# Nanobody side chains against a bacterial DRTGG domain

This site on a bacterial DRTGG domain-containing protein poses a mixed chemical problem. It is built mostly from loops, where exposed backbone groups and asparagines lie among aliphatic and positively charged side chains. A binder has to cover the nonpolar surface while compensating the polar groups for the water they lose.

Target sequence: MSLTLAEIKVILNANVLTSKFDANTVIGMAYSADLMSDVLSFSQTDSLLITGLVDKTVVRTAHVANIKAIVFARGKVPNKDTVALADEKNIPLMITNFSKYESCGRLYEKGLRNSYDAK

Starting nanobody (VHH) sequence: EVQLVESGGGLVQPGGSLRLSCAASGRTSGIDRMAWYRQAPGKGRELVAGILKNGYEFYADSVKGRFTISRDNAKNTLYLQMNSLRPEDTAVYYCAAGVDDDDDDDDDDDDYGYYWGQGTLVTVSS

Computed backbone of the complex, before any changes:
């Protein structure tokens, strides 16, 4: 099952930080990771990354891994250079006050799964 | 090496207004972003509003249209204008600042620290 970024924003009470944000973008799966090697190993092109990290490395890794959007958990605010890089790479960034666990649970309950693990 | 001191909290009736201030001191030249958080009794701390060095502002949905964040760079002071206050806005409000310092040898190491004030109590009650 998939969700749009607009639906995800509502589900997570999220704030959008990037100026580029296509609300109709379809997300097919989500996963949570704080190790960039895991992001590279488990990501897919239609994925949303939920992370407790907030630095530029997350955005660079997401770009290489073709991640479609990023959610920063626990209300962590990235610096301006991180936001600028995300805009440059066309990767929408959101912040939620929810923890990673709560964020994953809310999206999972709404049917957004990790298709990597479906089989 | 950055100190933040909040002020302006108090008791106010529903529908009222308060203006919170956060004075930054110390090595303030590296401050890249500032934000207000709040923590209601028995709840986790949550982001209320933030402002980036380039002037970009953002707000939690629960406060949009009622709260306005602003920064006076000459005074190194962050403000939160809170209008149309509701009982659910009752919380300790914390100022936070993120500091970036580029030491010449690694652009990837831009996030130098994140600092917090001690909080100011806002109570909204009739």
């Amino acid at each position: 099952m998939s969700l749009t970024l607009a639906e995800i924003k509502v589900i997570l009470n999220a704030n959008v930080l990037t100026s580029k944000f296509d609300a109709n973008t379809v997300i097919g799966m989500a996963y949570s990771a704080d190790l960039m090697s895991d992001v590279l190993s488990f990501s897919q092109t239609d994925s949303l990354l939920i992370t407790g990290l907030v630095d530029k490395t997350v955005v660079r890794t997401a770009h290489v891994a073709n991640i479609k959007a990023i959610v920063f958990a626990r209300g962590k605010v990235p610096n301006k250079d991180t936001v600028a890089l995300a805009d440059e790479k066309n990767i929408p960034l959101m912040i939620t006050n929810f923890s990673k666990y709560e964020s994953c649970g809310r999206l999972y309950e709404k049917g957004l799964r990790n298709s990597y693990d479906a089989k | 090496e950055v100190q933040l001191v909040e002020s302006g909290g108090g008791l106010v009736q529903p529908g009222g207004s308060l203006r919170l201030s956060c004075a930054a001191s110390g090595r303030t030249s590296g401050i890249d972003r500032m934000a207000w958080y709040r923590q209601a009794p028995g709840k986790g701390r949550e982001l209320v509003a933030g402002i980036l060095k380039n002037g970009y502002e953002f707000y939690a949905d629960s406060v949009k249209g009622r709260f306005t964040i602003s920064r006076d760079n000459a005074k190194n002071t962050l403000y939160l204008q809170m209008n149309s206050l509701r009982p659910e806005d009752t919380a300790v409000y914390y100022c936070a600042a993120g500091v970036d310092d580029d030491d010449d040898d690694d652009d990837d190491d831009d996030d130098y620290g994140y600092y917090w004030g001690q909080g100011t109590l806002v109570t909204v009650s009739s």

Residues are numbered sequentially along each chain, not by an antibody scheme. All structures and outcomes here are computed, and none is confirmed by experiment. Each design adds one binder mutation to the current lead, the best design so far, and is compared with it.

## CDR1 positions 35 and 32

Given A35S, the model expects greatly diminished binding. The binder's A35 has no steady contact with the target, and the serine design cannot be placed with confidence, so contacts do not explain the loss. One possibility is that a hydroxyl disturbs the nanobody's own packing. Alanine stays.

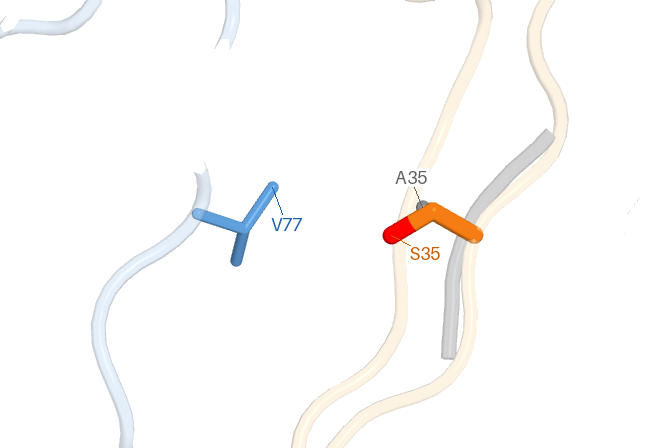
A35S near target V77, with the variant laid onto the earlier design's pose; close-ups show the old side chain in gray, the new one in orange and target residues in blue. These views use one predicted model apiece and draw its polar contacts as dashes; the text goes by what most predictions agree on, which may be fewer bonds.

In the prediction, D32S appears to compromise binding severely. The binder's D32 rests against target N79 and K80 and hydrogen-bonds to the K80 backbone, whereas the serine design has no reliable binding orientation. A carboxylate probably suits this spot beside a helical lysine better than a short, neutral side chain does. The starting design remains the current lead.

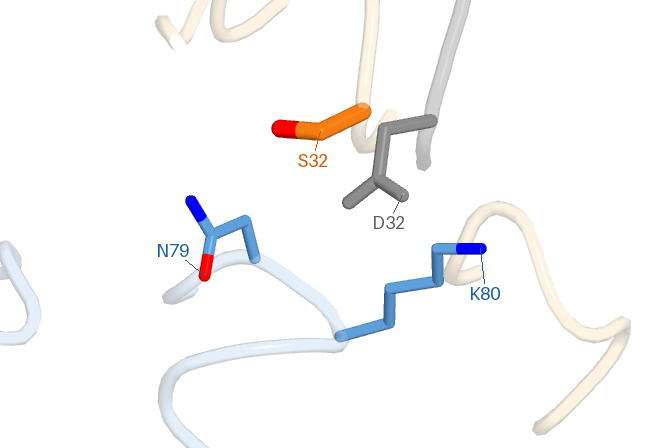
D32S with target N79 and K80.

## CDR2 along target K80, L17 and N15

For K53A, the predicted outcome is a gain of affinity. The binder's K53 lies against target K80, bringing two positively charged side chains together. Alanine still touches K80, so the likely benefit is keeping the contact while removing the repulsion. K53A is carried forward.

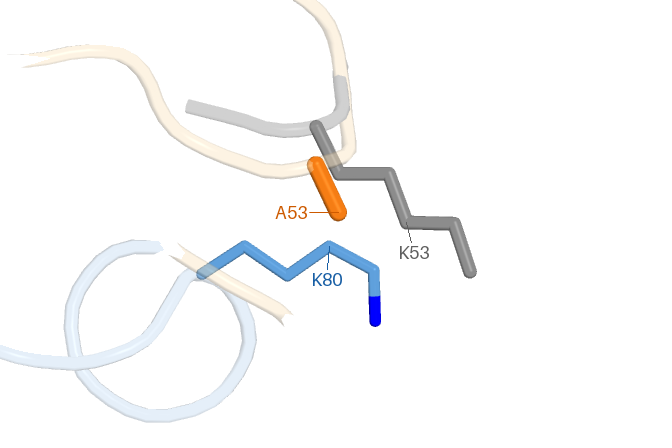
K53A with target K80.

Y56L favors binding to the target in the model. The binder's tyrosine hydrogen-bonds to the backbone of target V16 and leans on L17, while leucine only grazes L17 and V83. These sparser contacts do not account for the gain, although a smaller aliphatic group may fit more easily beside those nonpolar residues. Y56L joins the current lead.

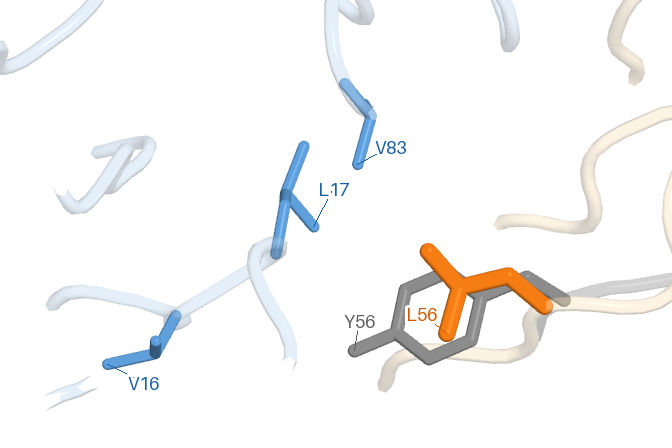
Y56L with target V16, L17 and V83.

With Y59T, binding is expected to improve. Both residues hydrogen-bond to target N15 through the binder's backbone, and the differences appear nearby: binder L56 now settles against target L17, and binder F58 against N15. Removing the bulky ring may let this stretch of CDR2 sit closer. The mutation is kept.

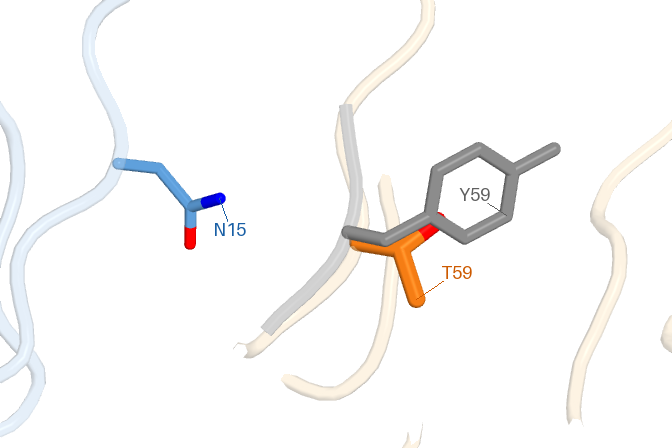
Y59T with target N15.

As modelled, L52V appears to weaken binding. Leucine and valine both contact target K80, and binder R33 even adds a contact with target P78, so no lost interaction explains the result. The longer leucine may cover the lysine's hydrocarbon stem better than valine can. The current lead keeps L52.

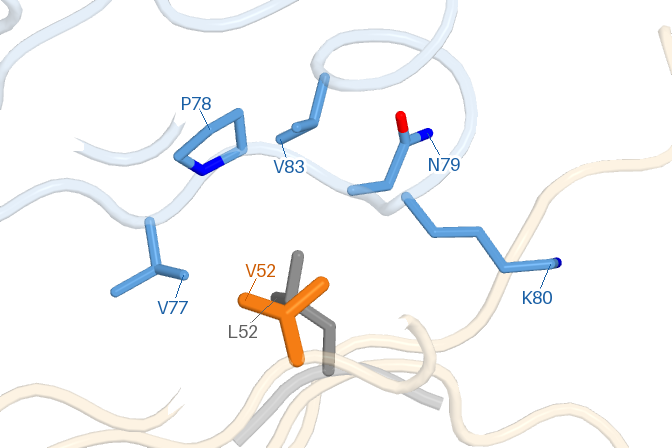
L52V with target V77, P78, N79, K80 and V83.

## CDR1 beside target N79 and K80

D32N brings a predicted loss of affinity. In the current lead, D32 forms a salt bridge with target K80 in addition to its hydrogen bond to that residue's backbone and its contact with N79. Asparagine only brushes N79, and a contact gained between binder A53 and target K80 does not compensate. Because the two side chains are similar in size, the negative charge is probably what matters. D32 is retained.

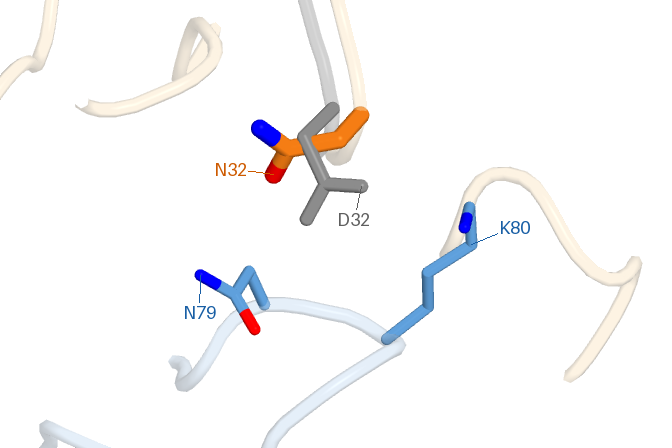
D32N with target N79 and K80.

## Polar side chains in CDR2 and CDR3

E57K in CDR2 has a roughly neutral influence on computed binding. Neither side chain makes a lasting contact with the target, which may be why a charge reversal is tolerated. Binder R33 picks up a contact with target P78, to no evident benefit. The mutation is not carried forward.

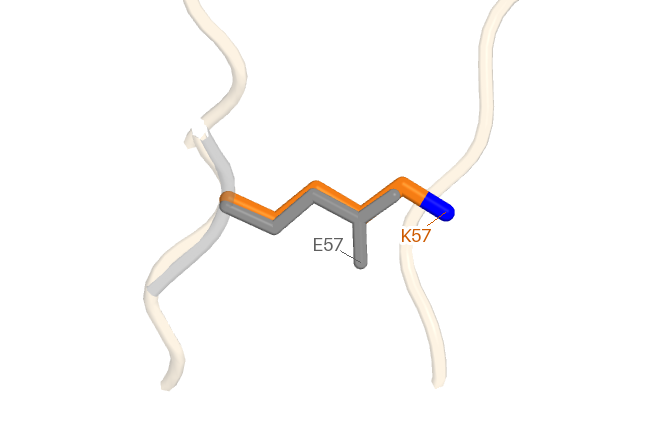
E57K, with no target residue close enough to be drawn.

Given T59S, the model expects essentially unaltered binding. The hydrogen bond from the binder's backbone to target N15 persists, as it does with every residue tried here. Serine matches threonine, and threonine outranks tyrosine, which suggests that small size counts for more than threonine's methyl group. The current lead keeps T59.

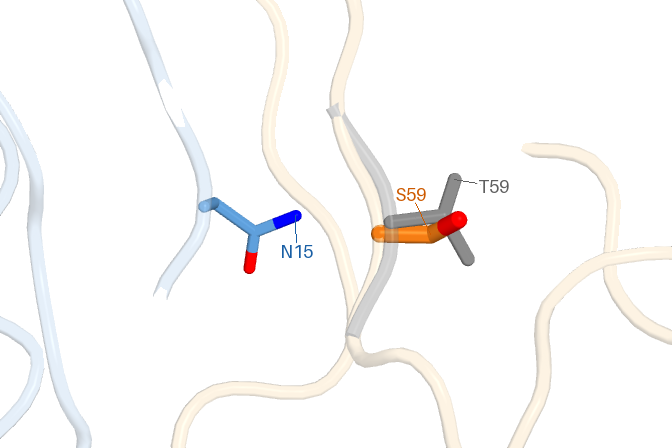
T59S with target N15.

In the prediction, D106S in CDR3 appears to be neutral. The aspartate has no steady partner on the target, and serine only skims target D55 and T57. This position seems too peripheral for either side chain to contribute much, and D106 stays.

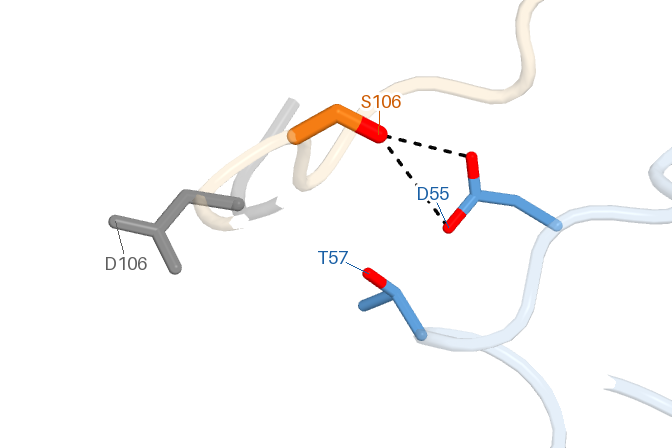
D106S with target D55 and T57.

## CDR1 and CDR3 around the target's R74–N79 loop

For R33L, the predicted outcome is a loss of affinity. The binder's R33 hydrogen-bonds to the backbone of target V77 and lies along V77 and N79. Leucine, whose side chain cannot hydrogen-bond, keeps only the nonpolar contact with V77. The nanobody also shifts: its Y114 gains a hydrogen bond to the V77 backbone, while its framework L47 loses contact with target G75. Arginine may therefore help set the binder's position on this loop, and it is retained.

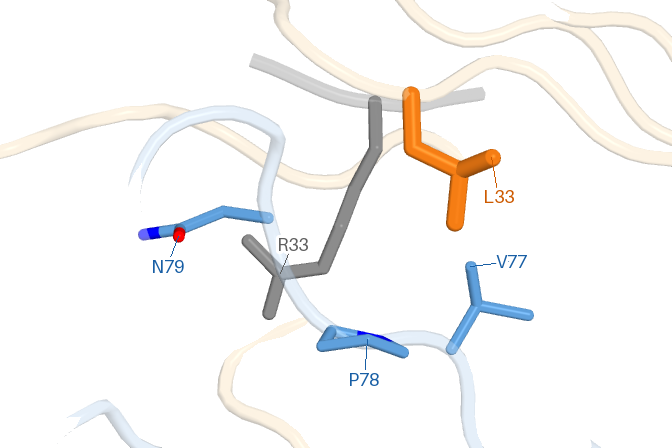
R33L with target V77, P78 and N79.

V99D in CDR3 favors binding in the model. Neither valine nor aspartate steadily touches the target, but other CDR3 residues gain interactions. Binder D110 forms a salt bridge with target R74, and binder Y112 and Y114 hydrogen-bond to the backbones of target R74 and V77, respectively. The effect is presumably indirect, with aspartate encouraging a CDR3 shape that brings these groups to the target loop. V99D enters the current lead.

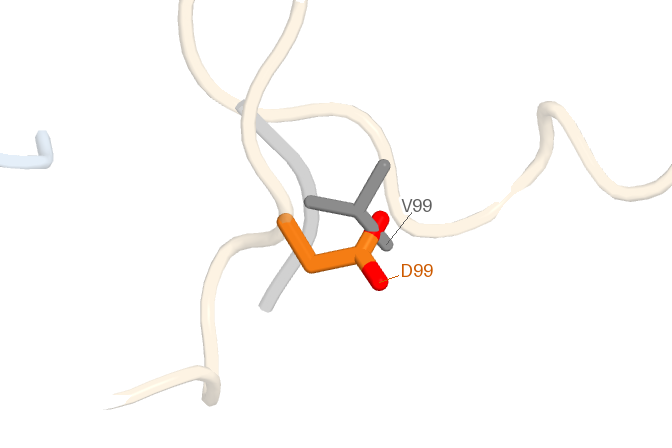
V99D, with no target residue near enough to be shown.

## CDR2 beside target V16 and L17

With L56R, binding is expected to diminish. Arginine preserves leucine's contact with target L17 and adds hydrogen bonds to the V16 and L17 backbone, but binder L52 and N54 both lose contact with target K80. Tyrosine and arginine each reach the target backbone here, and each ranks below leucine. A larger polar side chain may make those bonds at the expense of how the rest of CDR2 fits. L56 stays.

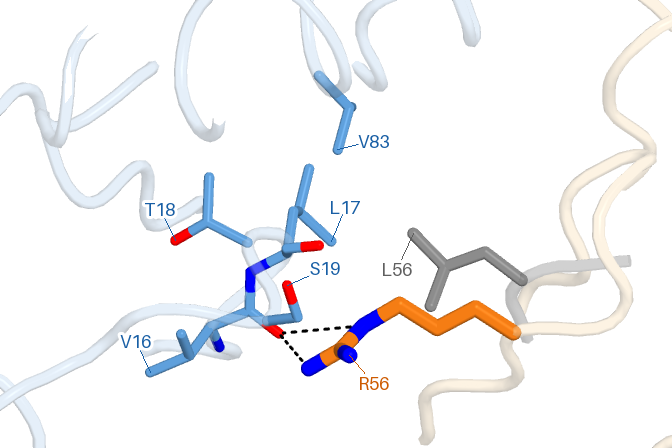
L56R with target V16, L17, T18, S19 and V83.

## CDR1 across target V77–K80

As modelled, R33Q appears to compromise binding. Glutamine reproduces arginine's hydrogen bond to the target V77 backbone and its contacts with V77 and N79, so the local contacts do not explain the loss. Elsewhere, the salt bridge from binder D110 to target R74 disappears. Since leucine also falls short, arginine's charge or reach probably matters, perhaps by helping to organize the acidic CDR3. The current lead keeps R33.

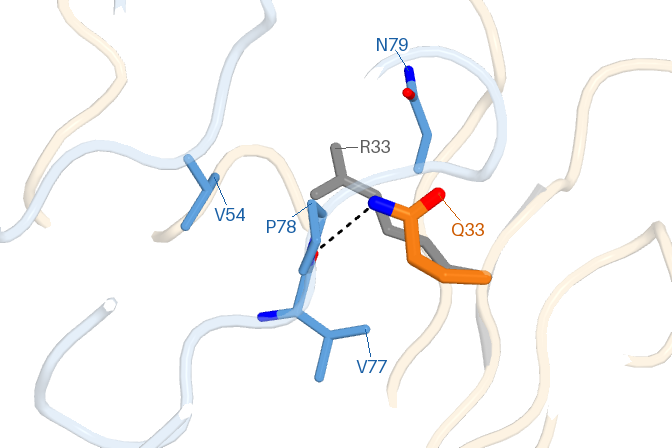
R33Q with target V54, V77, P78 and N79.

D32S, now made in the current lead, gives a large predicted loss of affinity. Serine gives up both the salt bridge to target K80 and the hydrogen bond to its backbone, leaving only glancing contact with N79 and K80. Binder Y114 also loses its hydrogen bond to the target V77 backbone. Together with the other designs at position 32, this suggests that the carboxylate anchors the surrounding interface. D32 stays.

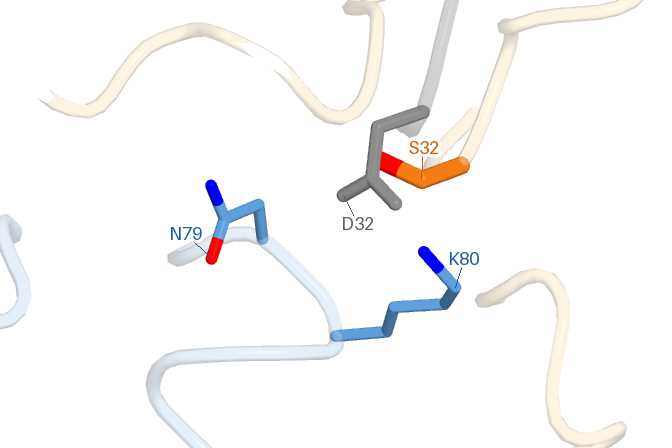
D32S with target N79 and K80.

## The whole interface

The best design carries K53A, Y56L, Y59T and V99D. Its predicted binding is far better than that of the starting design, and its interface is modelled with confidence.

Final nanobody sequence: EVQLVESGGGLVQPGGSLRLSCAASGRTSGIDRMAWYRQAPGKGRELVAGILANGLEFTADSVKGRFTISRDNAKNTLYLQMNSLRPEDTAVYYCAAGDDDDDDDDDDDDDYGYYWGQGTLVTVSS

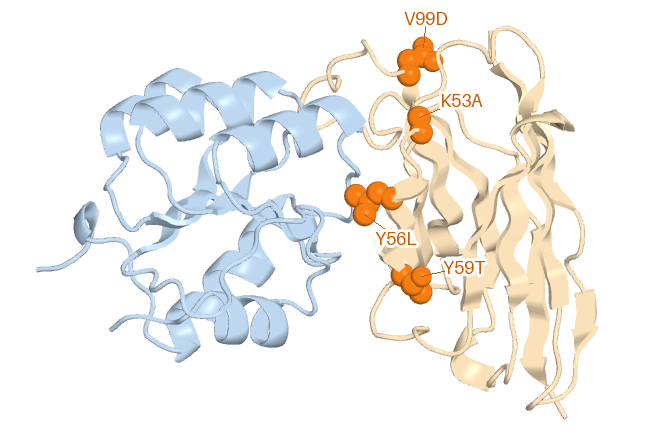
The final complex, with the target in pale blue, the binder in pale orange and the side chains that differ from the start as orange spheres.

Around target K80, the predictions favor negative charge and close packing. Binder D32 and D100 supply salt bridges, L52 and N54 rest against the lysine, and position 53 does better as alanine than as another lysine. Along the target's R74–N79 loop, they favor arginine at binder position 33 and aspartate at 99. Binder D110 then pairs with R74, while Y37, Y112 and Y114 hydrogen-bond to the loop's backbone.

The target's nonpolar L17, V77 and I95 are covered by binder L47, L56 and F58, though only position 56 is varied among these. The model prefers leucine there, with a small threonine or serine nearby at 59. Binder positions 57 and 106 tolerate the mutations tried.

The predictions disfavor a neutral replacement for binder D32 or R33, serine at 35, valine at 52, and a large polar residue at 56, even when it adds hydrogen bonds.